Q: The target is a carboxypeptidase regulatory-like domain-containing protein from Hyphomicrobiales.

Target sequence: MSDERILHHGRVTDRHGAGVGNALVYVVQGTASTPEIAVKCDAAGHFRLALPPGHFRIEARSMAGAIGATEFEASRDDERIAIILDE

Starting minibinder: GEARLDYRATVEEIDGSGRYNITVPARLSFGDVVQPVTMRVEDVDREEVEDRIANVRAILERRLRRFAAQQ

Computed backbone of the complex, before any changes:
Amino acid sequence: MSDERILHHGRVTDRHGAGVGNALVYVVQGTASTPEIAVKCDAAGHFRLALPPGHFRIEARSMAGAIGATEFEASRDDERIAIILDE
Amino acid sequence: GEARLDYRATVEEIDGSGRYNITVPARLSFGDVVQPVTMRVEDVDREEVEDRIANVRAILERRLRRFAAQQ
Repeated sequence: MSDERILHHGRVTDRHGAGVGNALVYVVQGTASTPEIAVKCDAAGHFRLALPPGHFRIEARSMAGAIGATEFEASRDDERIAIILDE
Repeated sequence: GEARLDYRATVEEIDGSGRYNITVPARLSFGDVVQPVTMRVEDVDREEVEDRIANVRAILERRLRRFAAQQ
């Protein structure tokens, strides 16, 4: 049975809940292989990331240098990824 | 052991479009342990290329610190 990737939607926000545009989102650690492509958020902070089933640490970095990360359990369901930047 | 980041940035224009793909092959080292990492950012505006390279370098430096702490 091949590992099928599911497109997961997500959003990058600051600590006030405002979307952060043009942040890069990337996997830094996980239980399965993922592409090393960093995806860019849109102006409201929305992004899509294709992940196989597994557990992943996903990080985002704004152009201004703010960083956030989340631990995300990717499943075959389309669950949303929420990343809040610390600064 | 000492932590070291070795990387280069390759910038390629997309079919004369004025937009660019950036590929940054890198090596994270701590003593004799080496982890290769390649980061890629696609469809970058010409005016943002240098800032995106700096952005990726900062990401790799953070990954190096994490890598070194795990040894």

A: Every structure and binding effect here comes from computation, not experiment.

Q: What is the expected binding outcome of the binder mutations E47A, R52F and Q70A?

A: Probably much improved binding, so this design becomes the reference. On the binder's helix, R52 hydrogen-bonds to the backbone of target N22 and lies against L24, K40 and M63. F52 gives up that bond but touches all four. A ring plausibly suits this largely nonpolar patch better than a positive charge beside target K40. Positions 47 and 70 make no lasting contact, so R52F is the likeliest cause, though it is not isolated.

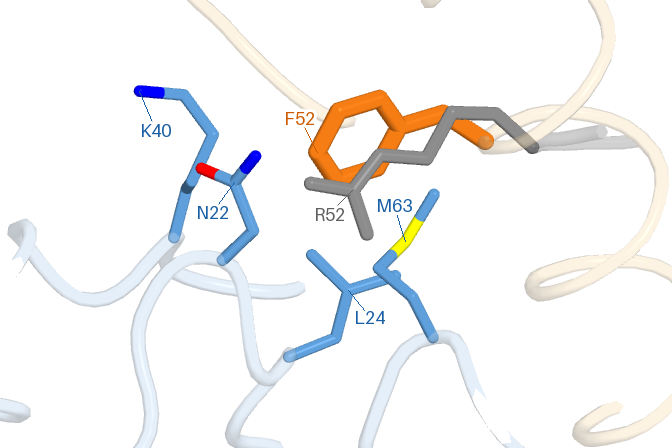
R52F, with the old side chain in gray, the new in orange, and target N22, L24, K40 and M63 in blue. The close-ups each come from a single predicted structure, whose polar contacts are dashed; some don't hold up in repeat predictions, and the text doesn't count them.

Q: Tell me whether V44L, F52V and R66M leave the design binding the target better or worse than the reference.

A: Worse, by prediction. Of the phenylalanine's four target partners, the small V52 reaches only L24. M66 loses the arginine's salt bridge to target E59 and its contact with V28, while L44 still rests against target K40. The losses at both 52 and 66 could contribute.

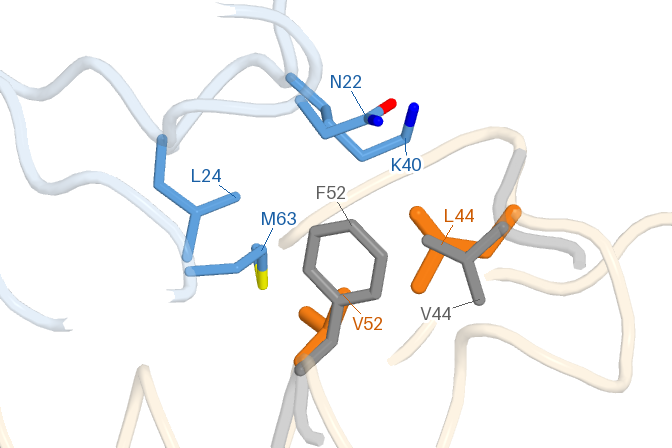
F52V and V44L with target N22, L24, K40 and M63.

Q: How does the design with F52Q and N55A compare?

A: It is predicted to bind far more weakly than the reference. The polar Q52 keeps target L24 and M63 but loses N22 and K40. A55 cannot make the asparagine's hydrogen bonds to target R61 and the S62 backbone. This design cannot separate the two effects.

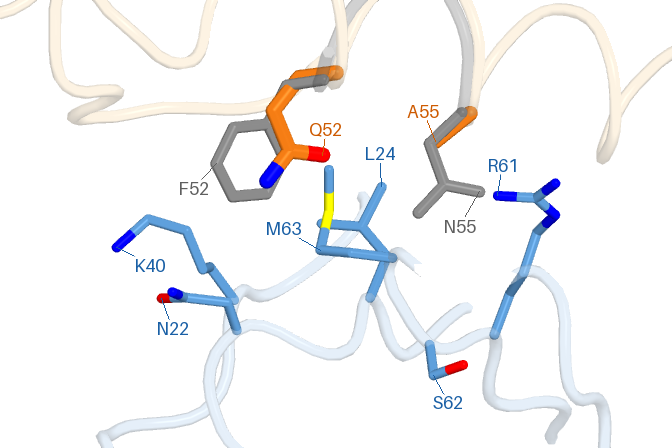
F52Q and N55A with target N22, L24, K40, R61, S62 and M63.

Q: What is expected from M39R, R63K and R66E?

A: Probably unchanged binding, and the reference stays. R39 trades packing against target Y26 for a hydrogen bond to the V27 backbone. The salt bridges to target E36 and E59 both disappear, and E66 puts a like charge near the latter. Those bridges may matter little, or the new bond may compensate.

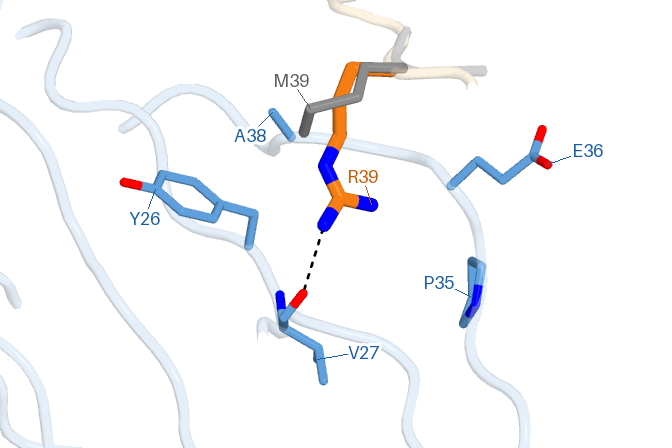
M39R with target Y26, V27, P35, E36 and A38.

Q: Does the design with T38H, E42I and I59V bind better or worse than the reference?

A: Far worse, as modelled. Binder I59 sits against target L24, Y26 and R61, and valine, one carbon smaller, no longer reaches L24. Binder strand positions 38 and 42 only graze the target before and after, which points to lost hydrophobic packing at 59.

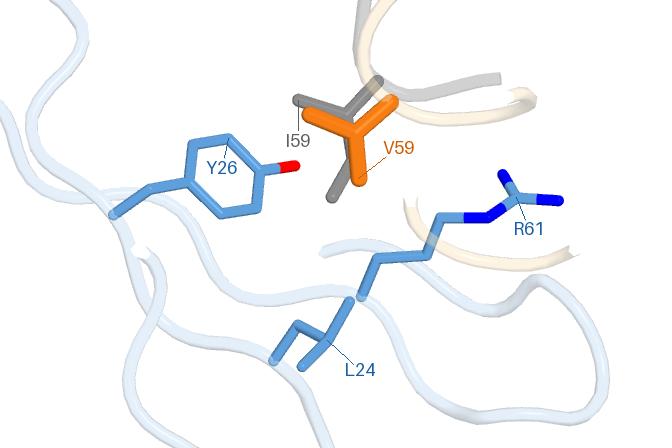
I59V with target L24, Y26 and R61.

Q: Describe how the design with T38H and R40L binds.

A: It is expected to bind more weakly than the reference. Binder R40 pairs its backbone with those of target E36 and A38. L40 keeps the A38 bond and touches target I37, but loses the E36 bond, while H38 remains peripheral. Looser backbone pairing may be the cost.

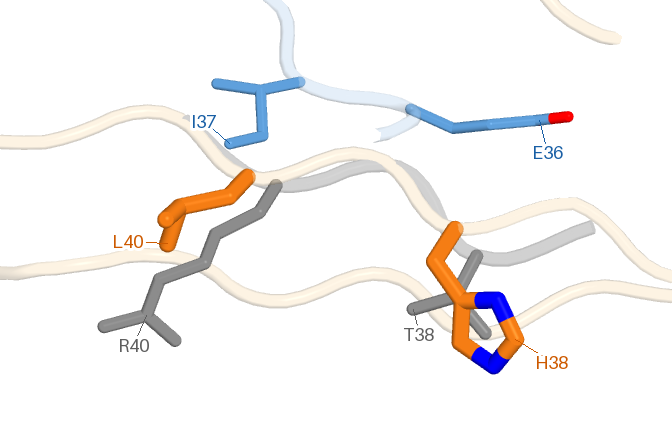
R40L and T38H with target E36 and I37.

Q: What outcome is expected for F52W and R63N?

A: Probably greatly diminished binding. W52 touches the same four target residues as phenylalanine, while N63 loses the salt bridge to target E36. Hydrogen bonds from binder R40 to target E36 and binder E48 to target N22 also go. The larger ring may shift the binder, but R63N could share the blame.

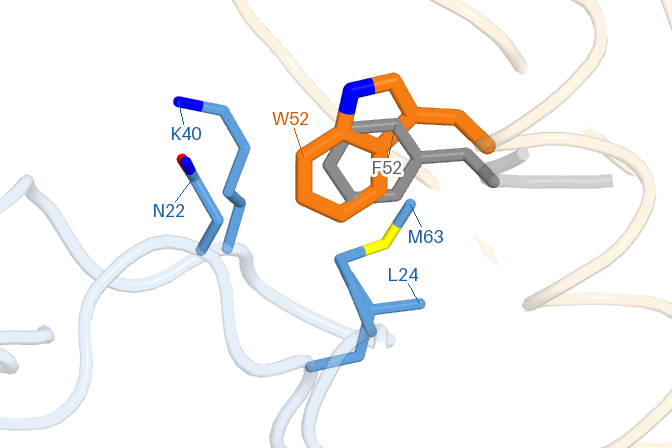
F52W with target N22, L24, K40 and M63.

Q: Tell me whether S29T with E48D is better or worse.

A: Neither; predicted binding looks about equal, and the reference stands. Binder position 29 has no stable target contact. The shorter D48 loses the hydrogen bond to target N22, suggesting that it is dispensable or offset by a new backbone bond between binder T38 and target E36.

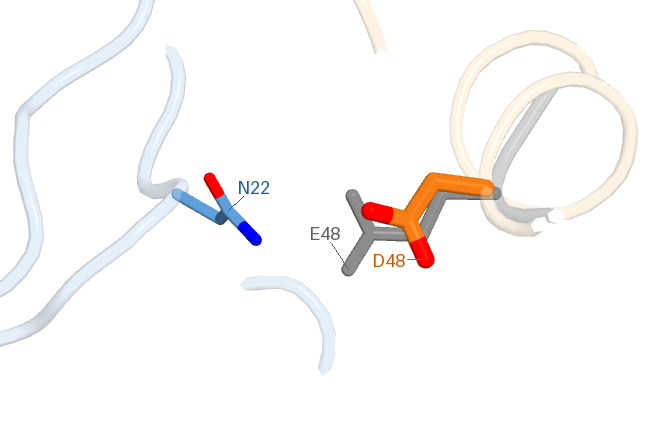
E48D with target N22.

Q: How does the design with R40L, F52M and I59T bind?

A: Far more weakly than the reference, the prediction says. M52 preserves the ring's four partners, but L40 loses both backbone bonds to target E36 and A38. The smaller, polar T59 keeps only target Y26. Both strand and helix lose contacts, so no single mutation can be blamed.

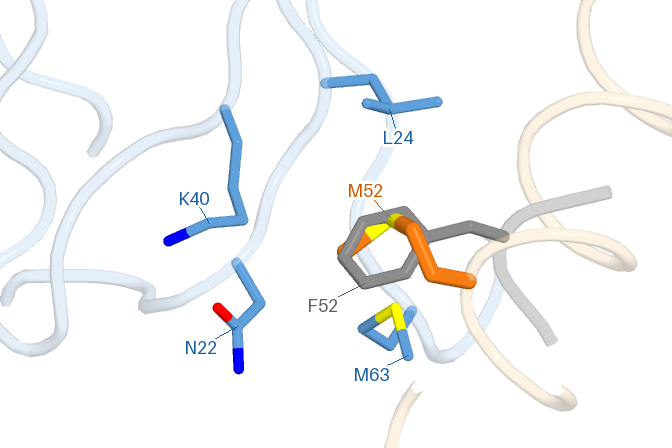
F52M with target N22, L24, K40 and M63.

Q: What is the expected outcome of V41I, N55R and A58E?

A: Probably much diminished binding. I41 still touches target L24, R55 bonds to the backbone of target M63, and E58 gains a salt bridge with target R61. However, R61 loses its contacts with binder positions 55 and 59 and lies near the like-charged binder R62. That rearrangement may outweigh the new bridge.

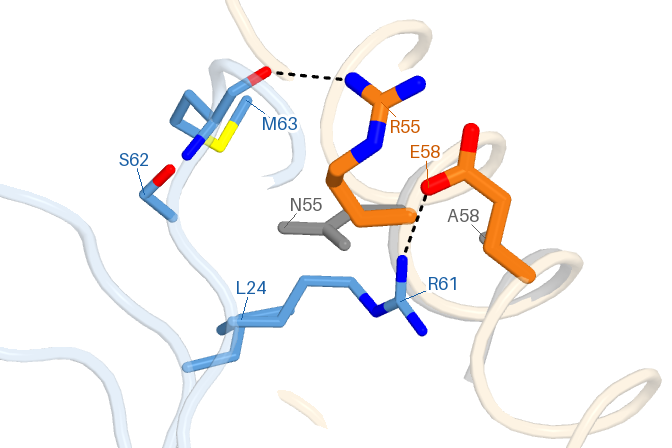
N55R and A58E with target L24, R61, S62 and M63.

Q: Tell me whether T38Y, R40M and I59M leave the design binding the target better or worse than the reference.

A: Far worse, by prediction. M59 retains target L24 and Y26 but loses R61, M40 drops the backbone bond to target E36, and Y38 only brushes that residue. Methionine is hydrophobic too, so the branched shape of isoleucine may matter at 59, alongside the strand pairing.

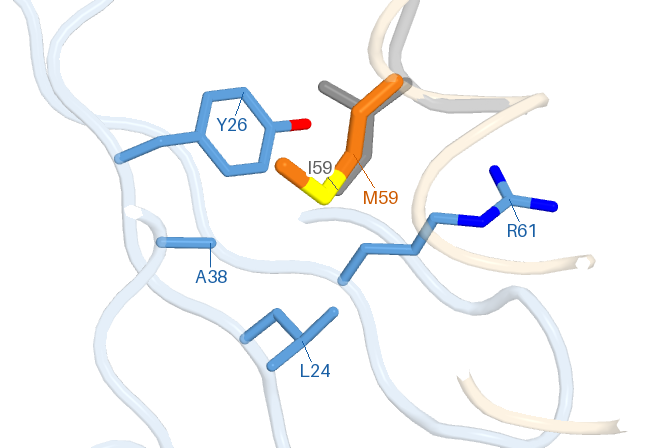
I59M with target L24, Y26, A38 and R61.

Q: Describe the design with F52S, R63N and R66V.

A: It is computed to bind far more weakly than the reference. No reliable bound arrangement emerges, so its contacts are unknown. The mutations remove the ring over target L24 and both arginines that bridge to target E36 and E59, plausibly too much at once.

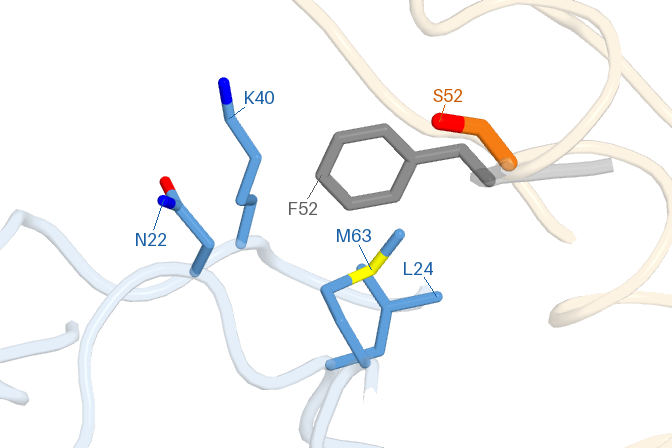
F52S with target N22, L24, K40 and M63.

Q: What is expected from N55A and A58G?

A: Probably improved binding, and both carry forward into the new reference. A55 gives up hydrogen bonds to target R61 and S62 and settles against M63, while G58 hardly meets R61. Small residues may let the helix seat more comfortably, though the contacts do not clearly explain the gain. N55A also accompanies F52Q in an earlier design, which casts suspicion on the glutamine there.

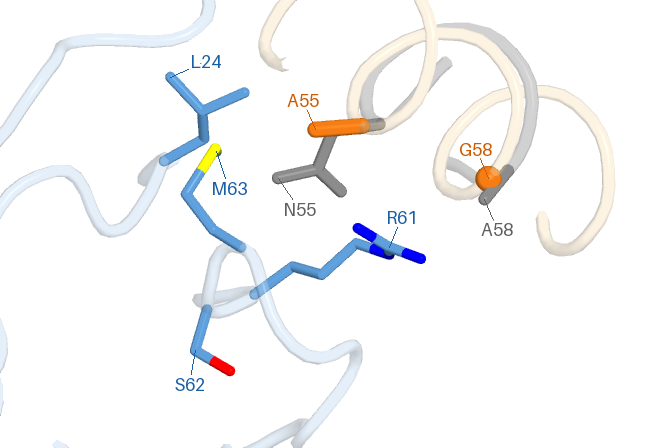
N55A and A58G with target L24, R61, S62 and M63.

Q: Is Q35E with E42Y better or worse than that reference?

A: Better, as predicted, and it becomes the reference. On the binder's strand, E42 only skims target K40, whereas Y42 lies against target I37, a nonpolar partner for its ring. Binder V37 also regains contact with target E36. Position 35 makes no lasting contact, so the tyrosine is the likelier contributor.

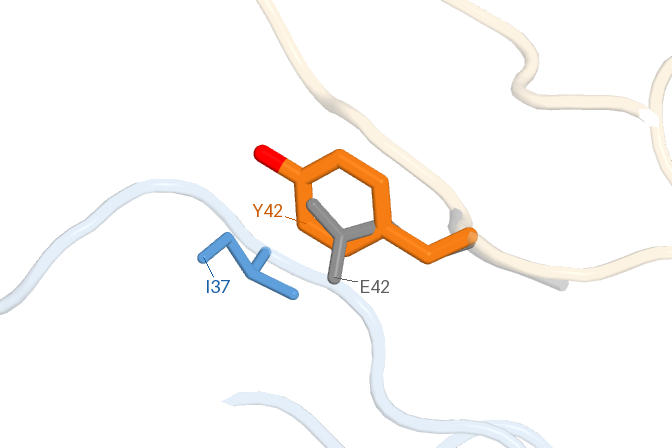
E42Y with target I37.

Q: How does the design with E12R, T38D and F52I compare?

A: It is predicted to bind more weakly. I52 keeps only target M63, and binder V41 loses target L24. D38 brings a negative charge to the fringe of target E36, while R12 has no steady partner. A new salt bridge from binder E48 to target K40 apparently cannot make up the difference.

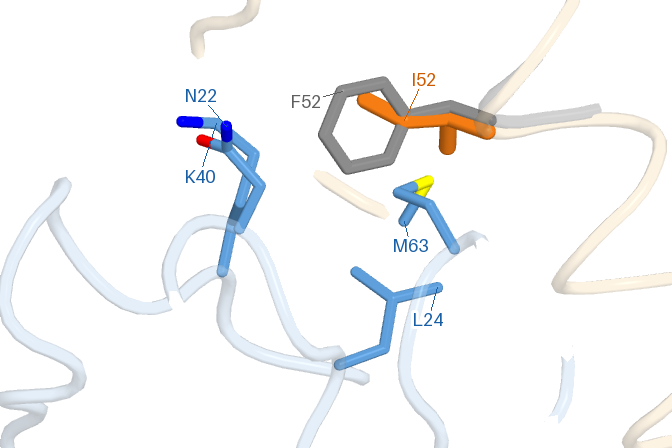
F52I with target N22, L24, K40 and M63.

Q: What outcome is expected for R40M and V41L?

A: Probably diminished binding. M40 keeps both backbone bonds and adds contact with target I37, and L41 still meets target L24. The one visible loss is the backbone hydrogen bond from binder D43 to target K40, so the contacts explain little.

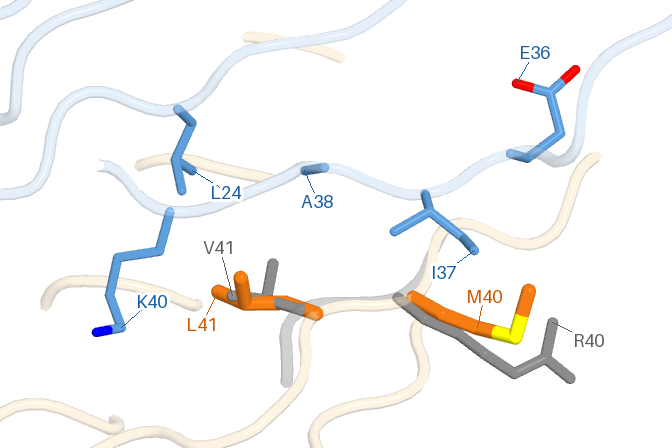
R40M and V41L with target L24, E36, I37, A38 and K40.

Q: Tell me whether T10S with F52V is better or worse.

A: Neither; modelled binding is about equal, and the reference is kept. Position 10 makes no steady contact. V52 touches only target M63, but binder A55 picks up target L24 and binder E48 forms a salt bridge with target K40. These may compensate, so the ring does not appear essential in this setting.

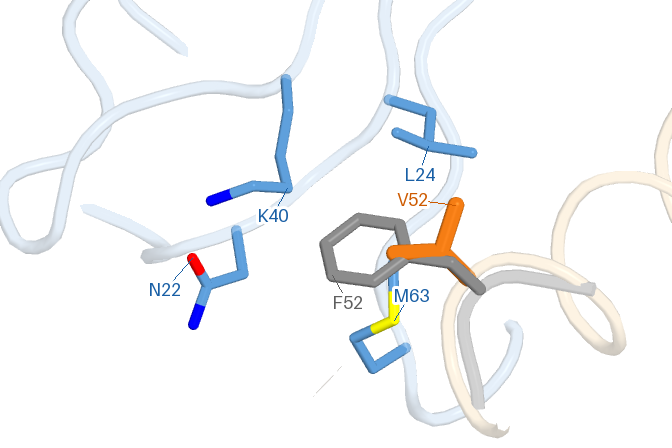
F52V with target N22, L24, K40 and M63.

Q: Describe how the design with T38S, V44L and I59L binds.

A: Its predicted binding is far weaker than the reference's, with no dependable placement on the target. In the reference, T38 and V44 are marginal, while I59 contacts target L24, Y26 and R61. That makes leucine's different branching the main suspect, though V44L also appears in another weaker design.

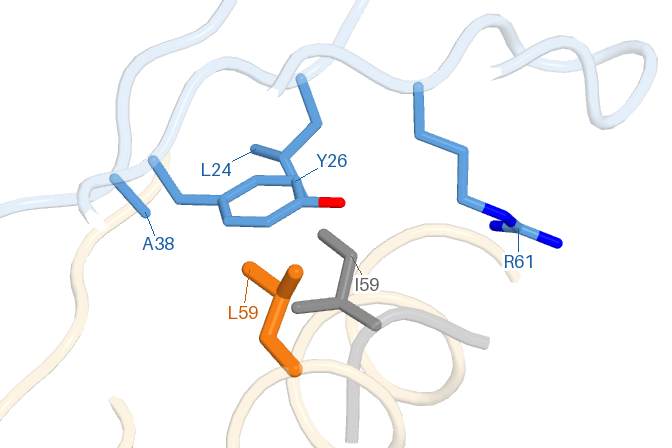
I59L with target L24, Y26, A38 and R61.

Q: Which design is best overall?

A: The one carrying Q35E, E42Y, E47A, R52F, N55A, A58G and Q70A. It has a confidently modelled interface and is predicted to bind far better than the start.

Final sequence: GEARLDYRATVEEIDGSGRYNITVPARLSFGDVVEPVTMRVYDVDRAEVEDFIAAVRGILERRLRRFAAAQ

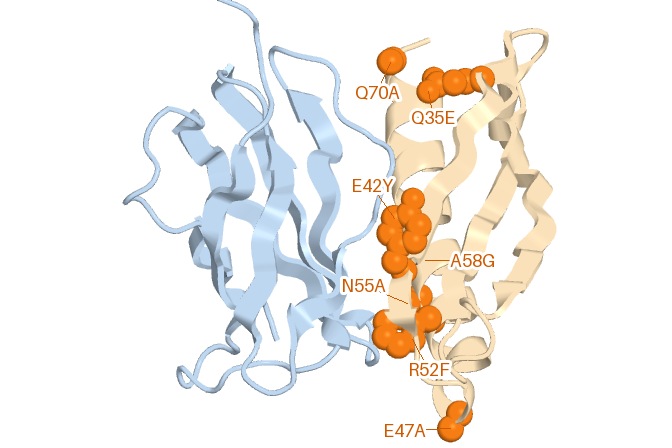
The final complex, with the target in pale blue, the binder in pale orange, and side chains that differ from the start as orange spheres.

Q: What does this target want from a binder?

A: The predictions favor a helix covering the surface around target L24, Y26 and M63. On that helix they favor phenylalanine at 52, although valine is tolerated in one setting, the small pair A55 and G58, and isoleucine at 59. Every design replacing I59 fares far worse, though always with other mutations present.

They also favor a binder strand whose backbone pairs with target E36 and A38, with R40 retained, V41 against target L24 and an aromatic Y42 against target I37. The salt bridges from binder R63 and R66 look more negotiable. The predictions argue against polar residues or tryptophan at 52, large charged residues at 55 and 58 together, and even conservative changes at 59.